Interviewer: The target is the sulfur carrier protein ThiS from Porphyromonas gingivalis: MQVTINNQPITCPEGMGLATLLEAERIQVDRTAIAVNGEVVPRASWADFRLSEDDEILIIQATYGG

The starting binder is an antibody Fv: VH: QVQLVQSGAEVKKPGASVKVSCKAFGYGPLDRSKHWVRQAPGQGLEWVGWILPAYGETRYAQKFQGRVTMTRDTSISTAYMELSRLRSDDTAVYYCARPRRDFSLALASWGQGTMVTVSS VL: DIQMTQSPSSVSASVGDRVTIACQASQYISKKLNWYQQRPGKAPQLLIYKASSLQSGVPSRFSGSGSGTDFTLTINSLQPEDFATYYCQQSSLSGQTFGGGTKLEIK

Computed backbone of the complex, before any changes:
């Protein structure tokens, strides 16, 4: 299936978990929030969150100071 | 459930700007995303854009790029849409809406709408 | 850009009738289609999400079906409160597209 991370297309297995995809793509997740289809997925839910075809993943930097 | 209450009707001249507010009330997280959808008199629905208030992230429909700005004040659970360089075809009811919590982007909660009239 | 073609643009029907409204996407959208009802002077209200799932509080006489590009809203046994305009919607964060609407009028 195809999803996007910050508008970049990613091909992954169907039903792949959010946490698994982030790890496979080597995404640094420190001080970040993740939104899927415009809604925040709480960090506690990343391991259980299953992705669907054409899901739009946004990585939002939550920087200190700025 | 969440209730969305919008600011009152506005009458503007061409070239002016308008800022519409949308305040969220109710149980659960109030800083979830807000979508703006407009409807010209006798016409269909048109998506304007989206804001995620918790982080200030935005997306705008291409048609509105450069003329629309979406902001928020999370201390009062309020989202704003400002449309600049108004012209007569911007006359519409502007709705804010909030999607379902299932990540489907289906717009489950709607404000009452704000009529914006642009006349020369 | 995904275009949503909705038909018919209007329909006249009587209380108790069954009405079917069609919506076609210009490209494959799986089940990412929603249906809304709008009564005159009111905000839209969600009826159906994910093509066939009924929103909470919506009467069971409303049903949705379809996948891919062709979708249908069905209203069984029309009630007086069902005379309104209906919109389908394809949604993505990069752009949402509504159908042109179907006005359902009393005959």
């Amino acid at each position: 299936m195809q999803v996007t991370i910050n508008n970049q297309p990613i091909t992954c297995p169907e039903g792949m978990g959010l946490a698994t995809l982030l790890e496979a793509e080597r995404i640094q997740v420190d001080r970040t929030a993740i939104a899927v289809n415009g809604e925040v997925v709480p960090r506690a839910s990343w391991a259980d969150f299953r992705l669907s075809e054409d899901d739009e993943i946004l990585i939002i930097q939550a920087t200190y100071g700025g | 459930q969440v209730q969305l209450v919008q600011s009152g009707a506005e009458v503007k001249k061409p070239g002016a700007s308008v800022k519409v507010s949308c305040k969220a009330f109710g149980y659960g997280p109030l800083d979830r995303s807000k979508h703006w959808v407009r409807q010209a008199p006798g016409q269909g629905l048109e998506w304007v854009g989206w804001i995620l208030p918790a982080y200030g992230e935005t997306r705008y429909a291409q048609k509105f790029q450069g003329r629309v700005t979406m902001t928020r004040d999370t201390s009062i659970s309020t989202a704003y849409m400002e449309l600049s360089r108004l012209r007569s075809d911007d006359t519409a009811v502007y709705y804010c809406a909030r999607p379902r919590r299932d990540f489907s982007l289906a717009l489950a909660s709607w404000g009452q709408g704000t009529m914006v009239t642009v006349s020369s | 850009d995904i275009q949503m073609t909705q038909s018919p643009s209007s329909v006249s029907a009587s209380v108790g009738d069954r009405v079917t409204i069609a919506c076609q996407a210009s490209q494959y959208i799986s089940k990412k289609l929603n249906w809304y009802q709008q009564r005159p002077g009111k905000a839209p209200q969600l009826l159906i999400y994910k093509a066939s799932s009924l929103q909470s509080g919506v009467p069971s006489r409303f049903s949705g079906s379809g996948s891919g590009t062709d979708f249908t809203l069905t209203i069984n046994s029309l009630q007086p409160e069902d005379f309104a305009t209906y919109y389908c919607q394809q949604s993505s964060l990069s752009g949402q597209t509504f159908g042109g609407g179907t006005k359902l009028e009393i005959k």

Where do they meet?

Designer: On target strand residues Ala33, Ala35, Val36, Leu58 and Ile60, and loop residues Asn7, Asn37 through Val41, Phe49, Asp54 and Glu56. Binder residues are marked HC for heavy chain or LC for light chain, and numbered sequentially along each. Every structure and outcome here is a computational prediction, not a measurement.

Interviewer: Mutating HC arginine 32 to tyrosine and LC leucine 93 to histidine would impair recognition. True or false?

Designer: True, predicted recognition is impaired, so the starting design remains the incumbent, our best so far. In it, HC Arg32 forms a salt bridge with target Glu39, and LC Leu93 rests against target Asn37, Gly38, Glu56 and Leu58. The variant cannot be placed reliably, and neither mutation can be blamed alone.

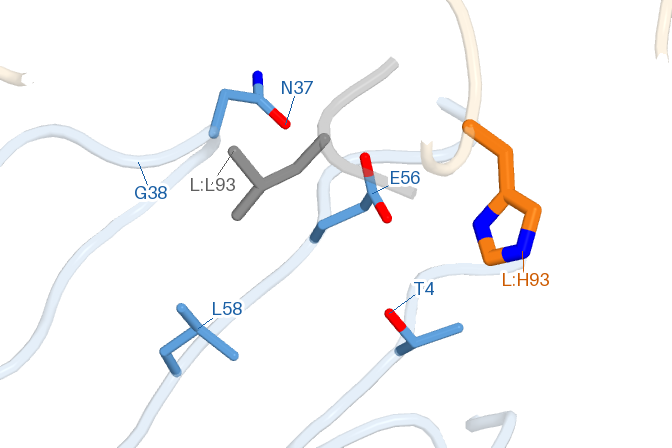
LC leucine 93 to histidine is overlaid on the earlier pose, with the old side chain gray, the new one orange, and target Asn37, Gly38, Glu56 and Leu58 blue. In every panel, a dashed line is a polar contact in that particular model; a bond that most other predictions lack is treated as absent in the text.

Interviewer: Evaluate HC arginine 32 to serine: better binder, worse binder, or equivalent?

Designer: About equivalent in the prediction, and the incumbent stays. Serine only grazes target Glu39, giving up the salt bridge, and HC Glu57 stops packing against target Ile60. That salt bridge appears dispensable, perhaps because water competes well for such charges.

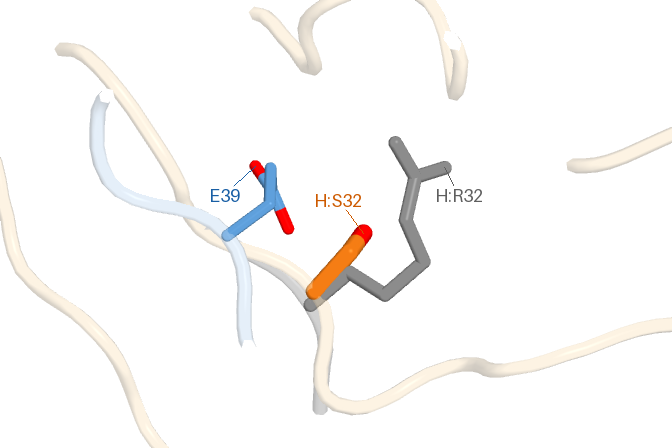
HC arginine 32 to serine is shown beside target Glu39.

Interviewer: What happens to binding with HC leucine 52 to phenylalanine and HC tyrosine 55 to alanine?

Designer: It is predicted to deteriorate sharply. Both original residues touch target Val40, and HC Tyr55 also covers target Ala33 and Ile60. No trustworthy pose emerges, but removing one ring may uncover this hydrophobic patch, while adding the other may crowd it.

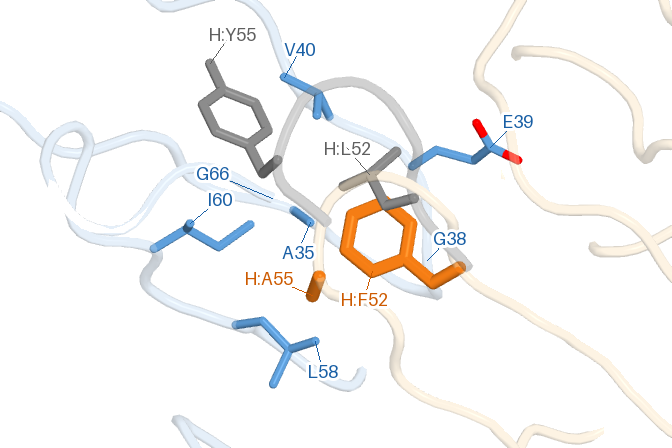
HC leucine 52 to phenylalanine and HC tyrosine 55 to alanine appear with target Ala35, Val40, Leu58 and Ile60.

Interviewer: If HC serine 33 to histidine and LC serine 92 to tyrosine were the only differences from the incumbent, would binding remain the same?

Designer: No, predicted binding would decrease greatly. HC Ser33 hydrogen-bonds to target Glu39, and LC Ser92 brushes target Glu56. Rings may not fit where these small residues sit, though the variant's placement is too uncertain to tell.

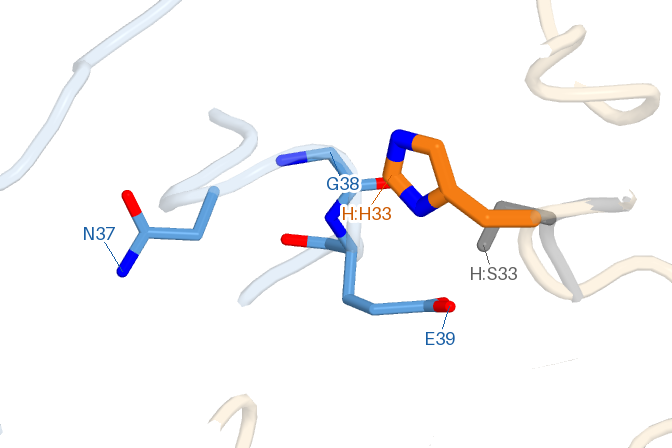
HC serine 33 to histidine is overlaid on the earlier pose near target Asn37, Gly38 and Glu39.

Interviewer: HC tyrosine 55 to asparagine with LC serine 94 to glycine would impair recognition. True or false?

Designer: True, and severely in the prediction, with no dependable pose. Asparagine is smaller and polar, plausibly a poor cover for target Ala33, Val40 and Ile60. Glycine might also loosen the loop where LC Ser94 makes a backbone hydrogen bond to target Glu56.

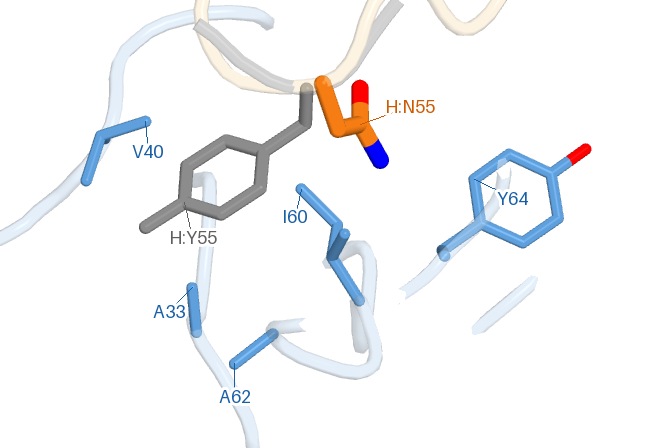
HC tyrosine 55 to asparagine is shown with target Ala33, Val40 and Ile60.

Interviewer: Evaluate LC leucine 93 to isoleucine: better, worse, or equivalent?

Designer: Roughly equivalent as modelled, so leucine stays. Isoleucine keeps the packing against target Asn37 and Glu56 and the backbone bond to the latter, but loses target Gly38 and Leu58. New polar contacts, including a salt bridge from LC Lys32 to target Glu56, may compensate.

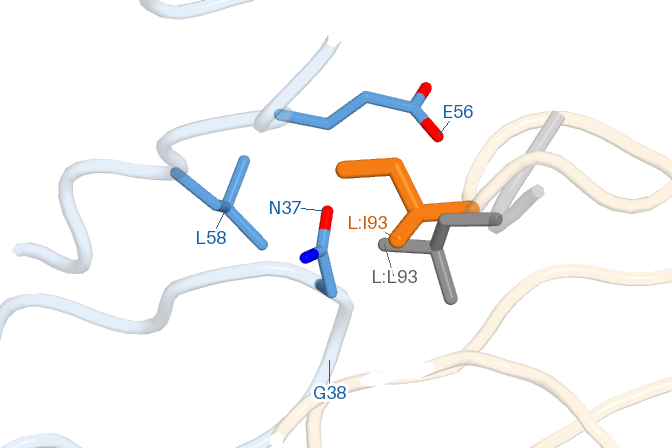
LC leucine 93 to isoleucine appears among target Asn37, Gly38, Glu56 and Leu58.

Interviewer: What happens when the binder carries HC serine 33 to threonine?

Designer: Predicted binding improves, and this becomes the incumbent. Where serine hydrogen-bonds to target Glu39, threonine nestles against target Gly38 and bonds to it backbone to backbone. HC Asp31 pairs likewise with target Val40, and HC Phe103 gains a backbone bond to target Glu39. The branched side chain may favor a loop shape that matches the target's backbone, outweighing the loss of the HC Arg32 salt bridge and HC Trp50 packing.

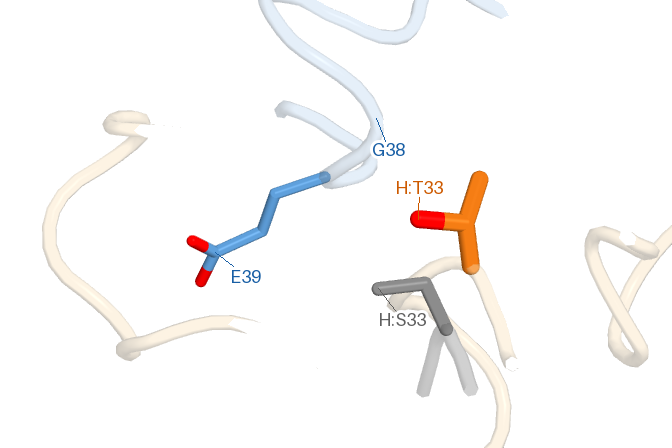
HC serine 33 to threonine is shown beside target Gly38 and Glu39.

Interviewer: If HC serine 104 to threonine and HC alanine 108 to glutamate were added, would binding remain the same?

Designer: No, it is expected to increase, and both mutations carry forward. Neither original residue has a steady target contact. Afterward, HC Thr104 just brushes target Asn37 and HC Glu108 still makes no lasting contact, so the contacts don't explain the gain.

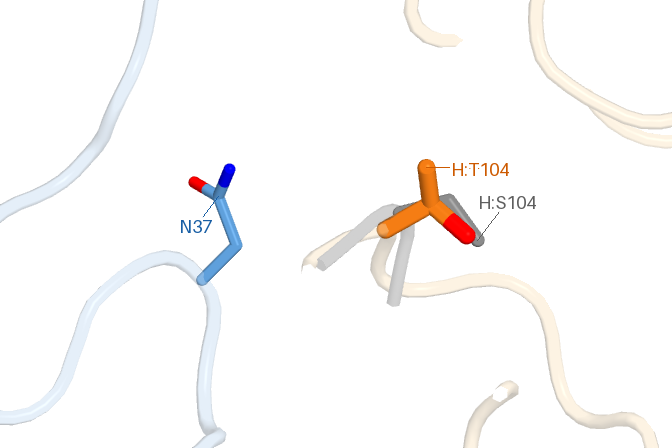
HC serine 104 to threonine appears near target Asn37.

Interviewer: HC tyrosine 55 to phenylalanine with LC serine 92 to valine would leave recognition intact. True or false?

Designer: False, predicted recognition is heavily impaired. Phenylalanine still covers target Ala33, Val40 and Ile60, but valine has no hydroxyl and loses the hydrogen bond that LC Ser92 now makes to target Glu56. That may be the cost, although HC Glu57 and LC Leu93 also lose packing, and this design doesn't separate the mutations.

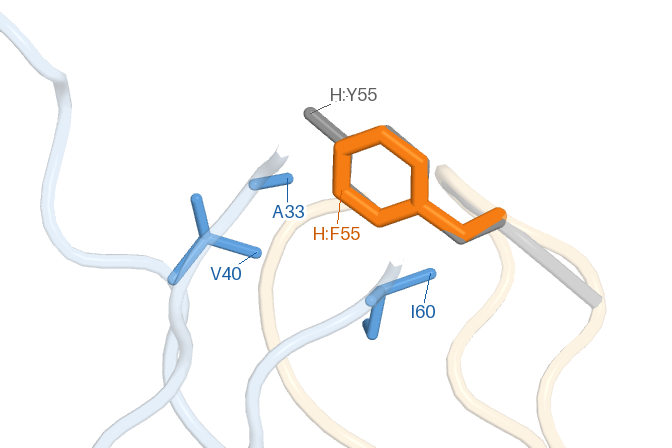
HC tyrosine 55 to phenylalanine is shown with target Ala33, Val40 and Ile60.

Interviewer: Evaluate HC lysine 34 to isoleucine with LC serine 91 to valine: better, worse, or equivalent?

Designer: A better binder by prediction, and the new incumbent. HC position 34 has no steady target contact either way, and LC position 91 only skims target Glu56 before and after. HC Phe103 even loses its packing against target Val36. The contacts offer no explanation; better packing within the antibody is one guess.

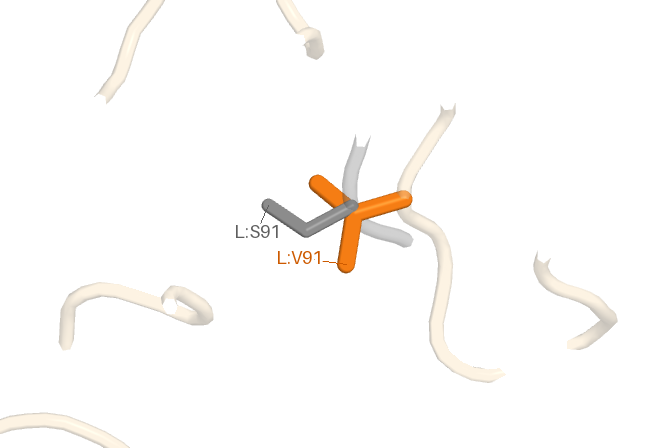
LC serine 91 to valine is shown with no target residue close enough to draw.

Interviewer: What happens with HC arginine 101 to histidine and LC leucine 93 to asparagine?

Designer: Modelled binding deteriorates greatly. The salt bridge from HC Arg101 to target Glu39 gives way to a hydrogen bond and packing. LC Asn93 leaves target Asn37 for Thr4 and Asp54 and loses the backbone bond to target Glu56, while polar contacts from LC Ser30, Lys32 and Ser92 disappear. New heavy-chain contacts apparently cannot make up for this rearrangement.

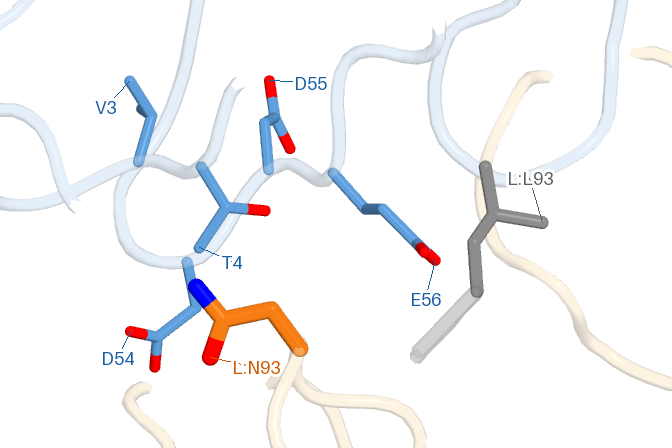
LC leucine 93 to asparagine appears near target Thr4, Asp54 and Glu56, with the old binder overlaid on the new pose.

Interviewer: With only HC arginine 32 to asparagine and LC leucine 93 to alanine, would binding remain the same?

Designer: No, computed binding would fall steeply. HC Asn32 lies against target Glu39 as arginine does, but LC Ala93 loses leucine's hold on target Asn37 and Glu56, and scarcely reaches Asp54. The backbone bond between HC Thr33 and target Gly38 also goes. Alanine may be too short, though its effect isn't isolated.

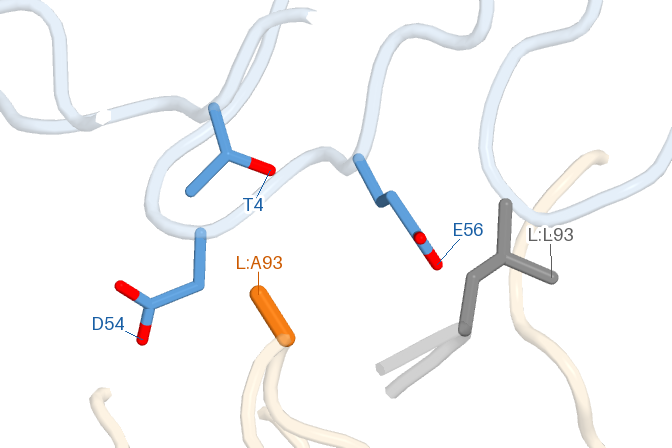
LC leucine 93 to alanine appears near target Thr4, Asp54 and Glu56, with the old binder overlaid on the new pose.

Interviewer: Returning HC threonine 33 to serine would impair recognition. True or false?

Designer: True, by a large predicted margin. Serine keeps the packing and backbone bond at target Gly38, so local contacts don't explain it. Farther away, LC Ser30 loses its bond to target Asp54, and LC Lys32 and Ser92 lose theirs to target Glu56. Threonine's extra methyl may help set how the whole antibody sits.

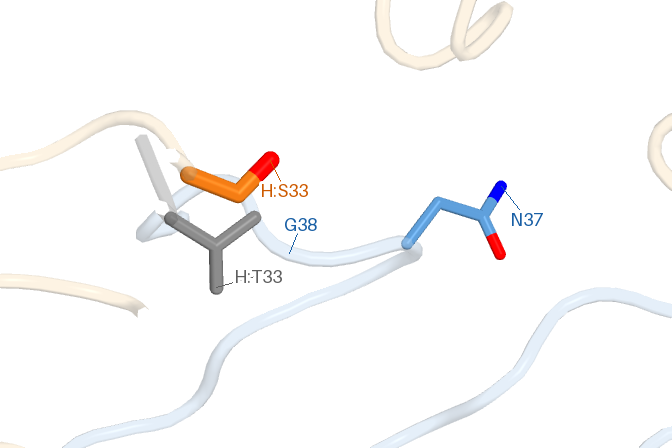
HC threonine 33 to serine is shown beside target Asn37 and Gly38.

Interviewer: Evaluate HC arginine 100 to alanine with HC phenylalanine 103 to methionine: better, worse, or equivalent?

Designer: A worse binder, as predicted. HC Phe103 lies against target Glu39, Val41 and Phe49 and makes backbone bonds to target Asn37 and Glu39, whereas methionine merely grazes that Asn37. A flexible chain may substitute poorly for a flat ring. HC Ala100 also gives up arginine's faint touch on target Glu39, and the lost charge could contribute.

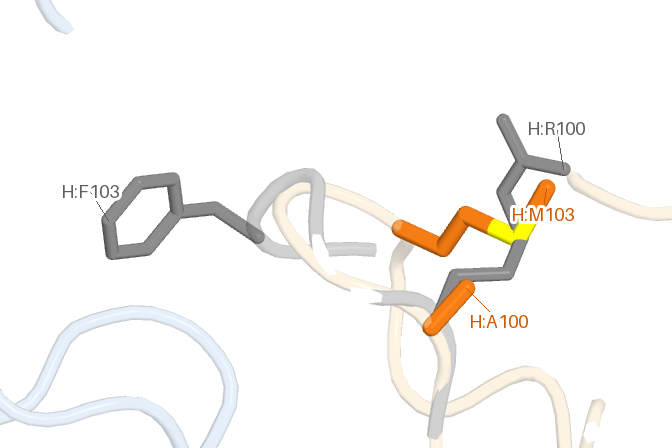
HC phenylalanine 103 to methionine and HC arginine 100 to alanine appear with the old binder overlaid on the new pose and no target residue within drawing range.

Interviewer: What happens with HC aspartate 31 to asparagine and HC phenylalanine 103 to threonine?

Designer: Binding is expected to deteriorate badly. HC Asn31 preserves the packing and backbone pairing with target Val40, but HC Thr103 retains only a glancing contact with target Asn37. Losing the ring against target Val41 and Phe49 again looks the likelier cause.

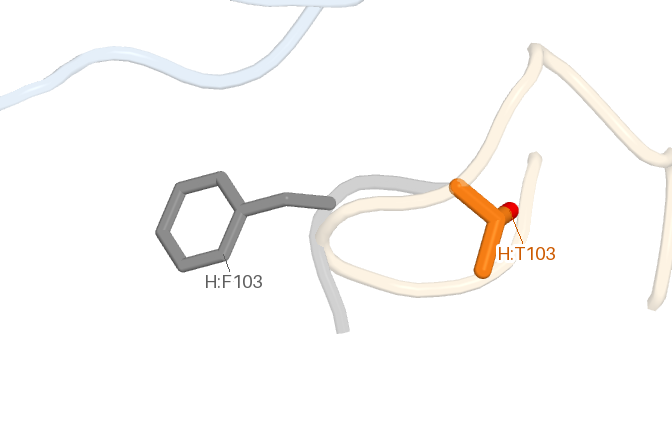
HC phenylalanine 103 to threonine appears with the old binder overlaid on the new pose and no target residue near enough to draw.

Interviewer: If HC aspartate 102 to asparagine were the only difference, would binding remain the same?

Designer: Yes, predicted binding stays about level, and the incumbent is kept. Either residue only skims target Glu39, and HC Phe103 regains packing against target Val36. Removing a negative charge near a glutamate might seem useful, but this contact is perhaps too marginal to matter.

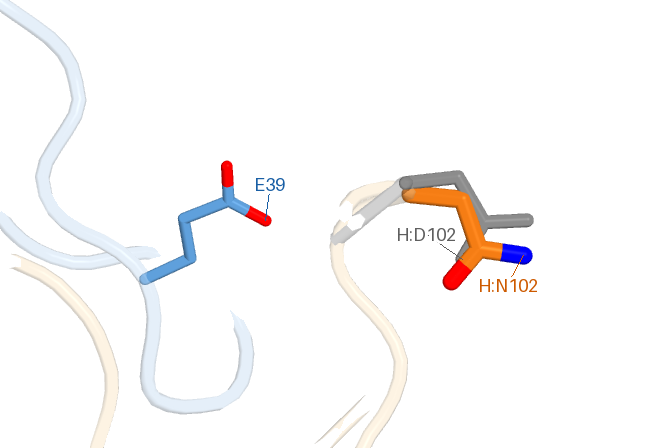
HC aspartate 102 to asparagine is shown near target Glu39.

Interviewer: HC arginine 32 to aspartate with HC leucine 52 to tyrosine would leave recognition intact. True or false?

Designer: False, predicted recognition is much poorer. The original residues rest against target Glu39 and Val40, respectively. Aspartate could repel that glutamate and tyrosine could crowd the valine, but without a credible pose both ideas are conjecture.

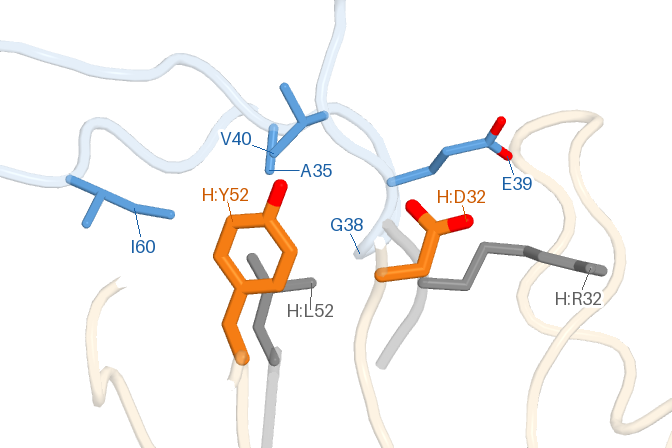
HC leucine 52 to tyrosine and HC arginine 32 to aspartate appear with target Gly38, Glu39, Val40 and Ile60.

Interviewer: Evaluate HC tyrosine 55 to phenylalanine with HC glutamate 57 to valine: better, worse, or equivalent?

Designer: About equivalent as computed, so neither is kept. The ring still covers target Ala33, Val40 and Ile60, and valine settles against that Ile60, which glutamate hardly reaches. Tyrosine's hydroxyl seems dispensable, casting suspicion on LC Val92 in the earlier design with HC Phe55, although HC Val57 could be compensating here.

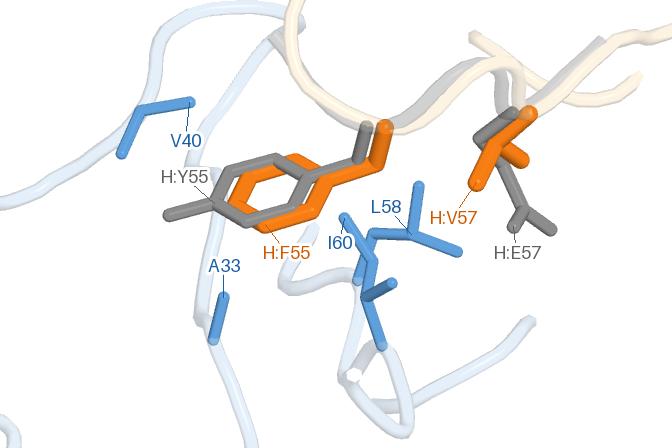
HC tyrosine 55 to phenylalanine and HC glutamate 57 to valine appear with target Ala33, Val40, Leu58 and Ile60.

Interviewer: Which design is best overall?

Designer: The incumbent, with this sequence: VH: QVQLVQSGAEVKKPGASVKVSCKAFGYGPLDRTIHWVRQAPGQGLEWVGWILPAYGETRYAQKFQGRVTMTRDTSISTAYMELSRLRSDDTAVYYCARPRRDFTLALESWGQGTMVTVSS VL: DIQMTQSPSSVSASVGDRVTIACQASQYISKKLNWYQQRPGKAPQLLIYKASSLQSGVPSRFSGSGSGTDFTLTINSLQPEDFATYYCQQVSLSGQTFGGGTKLEIK

It carries HC serine 33 to threonine, HC lysine 34 to isoleucine, HC serine 104 to threonine, HC alanine 108 to glutamate and LC serine 91 to valine. Its predicted binding is far better than the starting design's, and its interface is modelled with confidence.

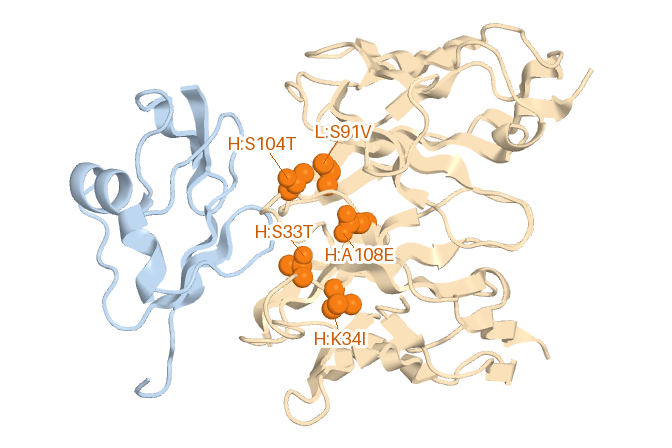
The whole final complex shows the target in pale blue and the binder in pale orange, with side chains that differ from the start as orange spheres.

Interviewer: What does this target want from a binder?

Designer: The predictions favor backbone pairing with target Gly38 and Val40, supplied by HC Thr33 and HC Asp31. Threonine over serine at HC 33 is the clearest preference, since it holds as a lone mutation in both directions. The other retained mutations help in pairs, for reasons the contacts don't reveal.

Around that pairing, they favor hydrophobic cover: an aromatic ring at HC 55 over target Ala33, Val40 and Ile60, phenylalanine at HC 103 against target Val41 and Phe49, leucine at HC 52, and leucine or isoleucine at LC 93. The target's acidic residues take polar partners, with HC Arg101 at Glu39, and LC Ser30, Lys32 and Ser92 at Asp54 and Glu56.

They tolerate serine at HC 32 in the starting design, and asparagine at HC 102 later. They disfavor designs that remove the ring at HC 55 or 103, put one at HC 33 or 52, replace LC Ser92 with something bulkier, or make LC 93 small or polar. Those warnings all rest on paired mutations, so each position's share remains an inference.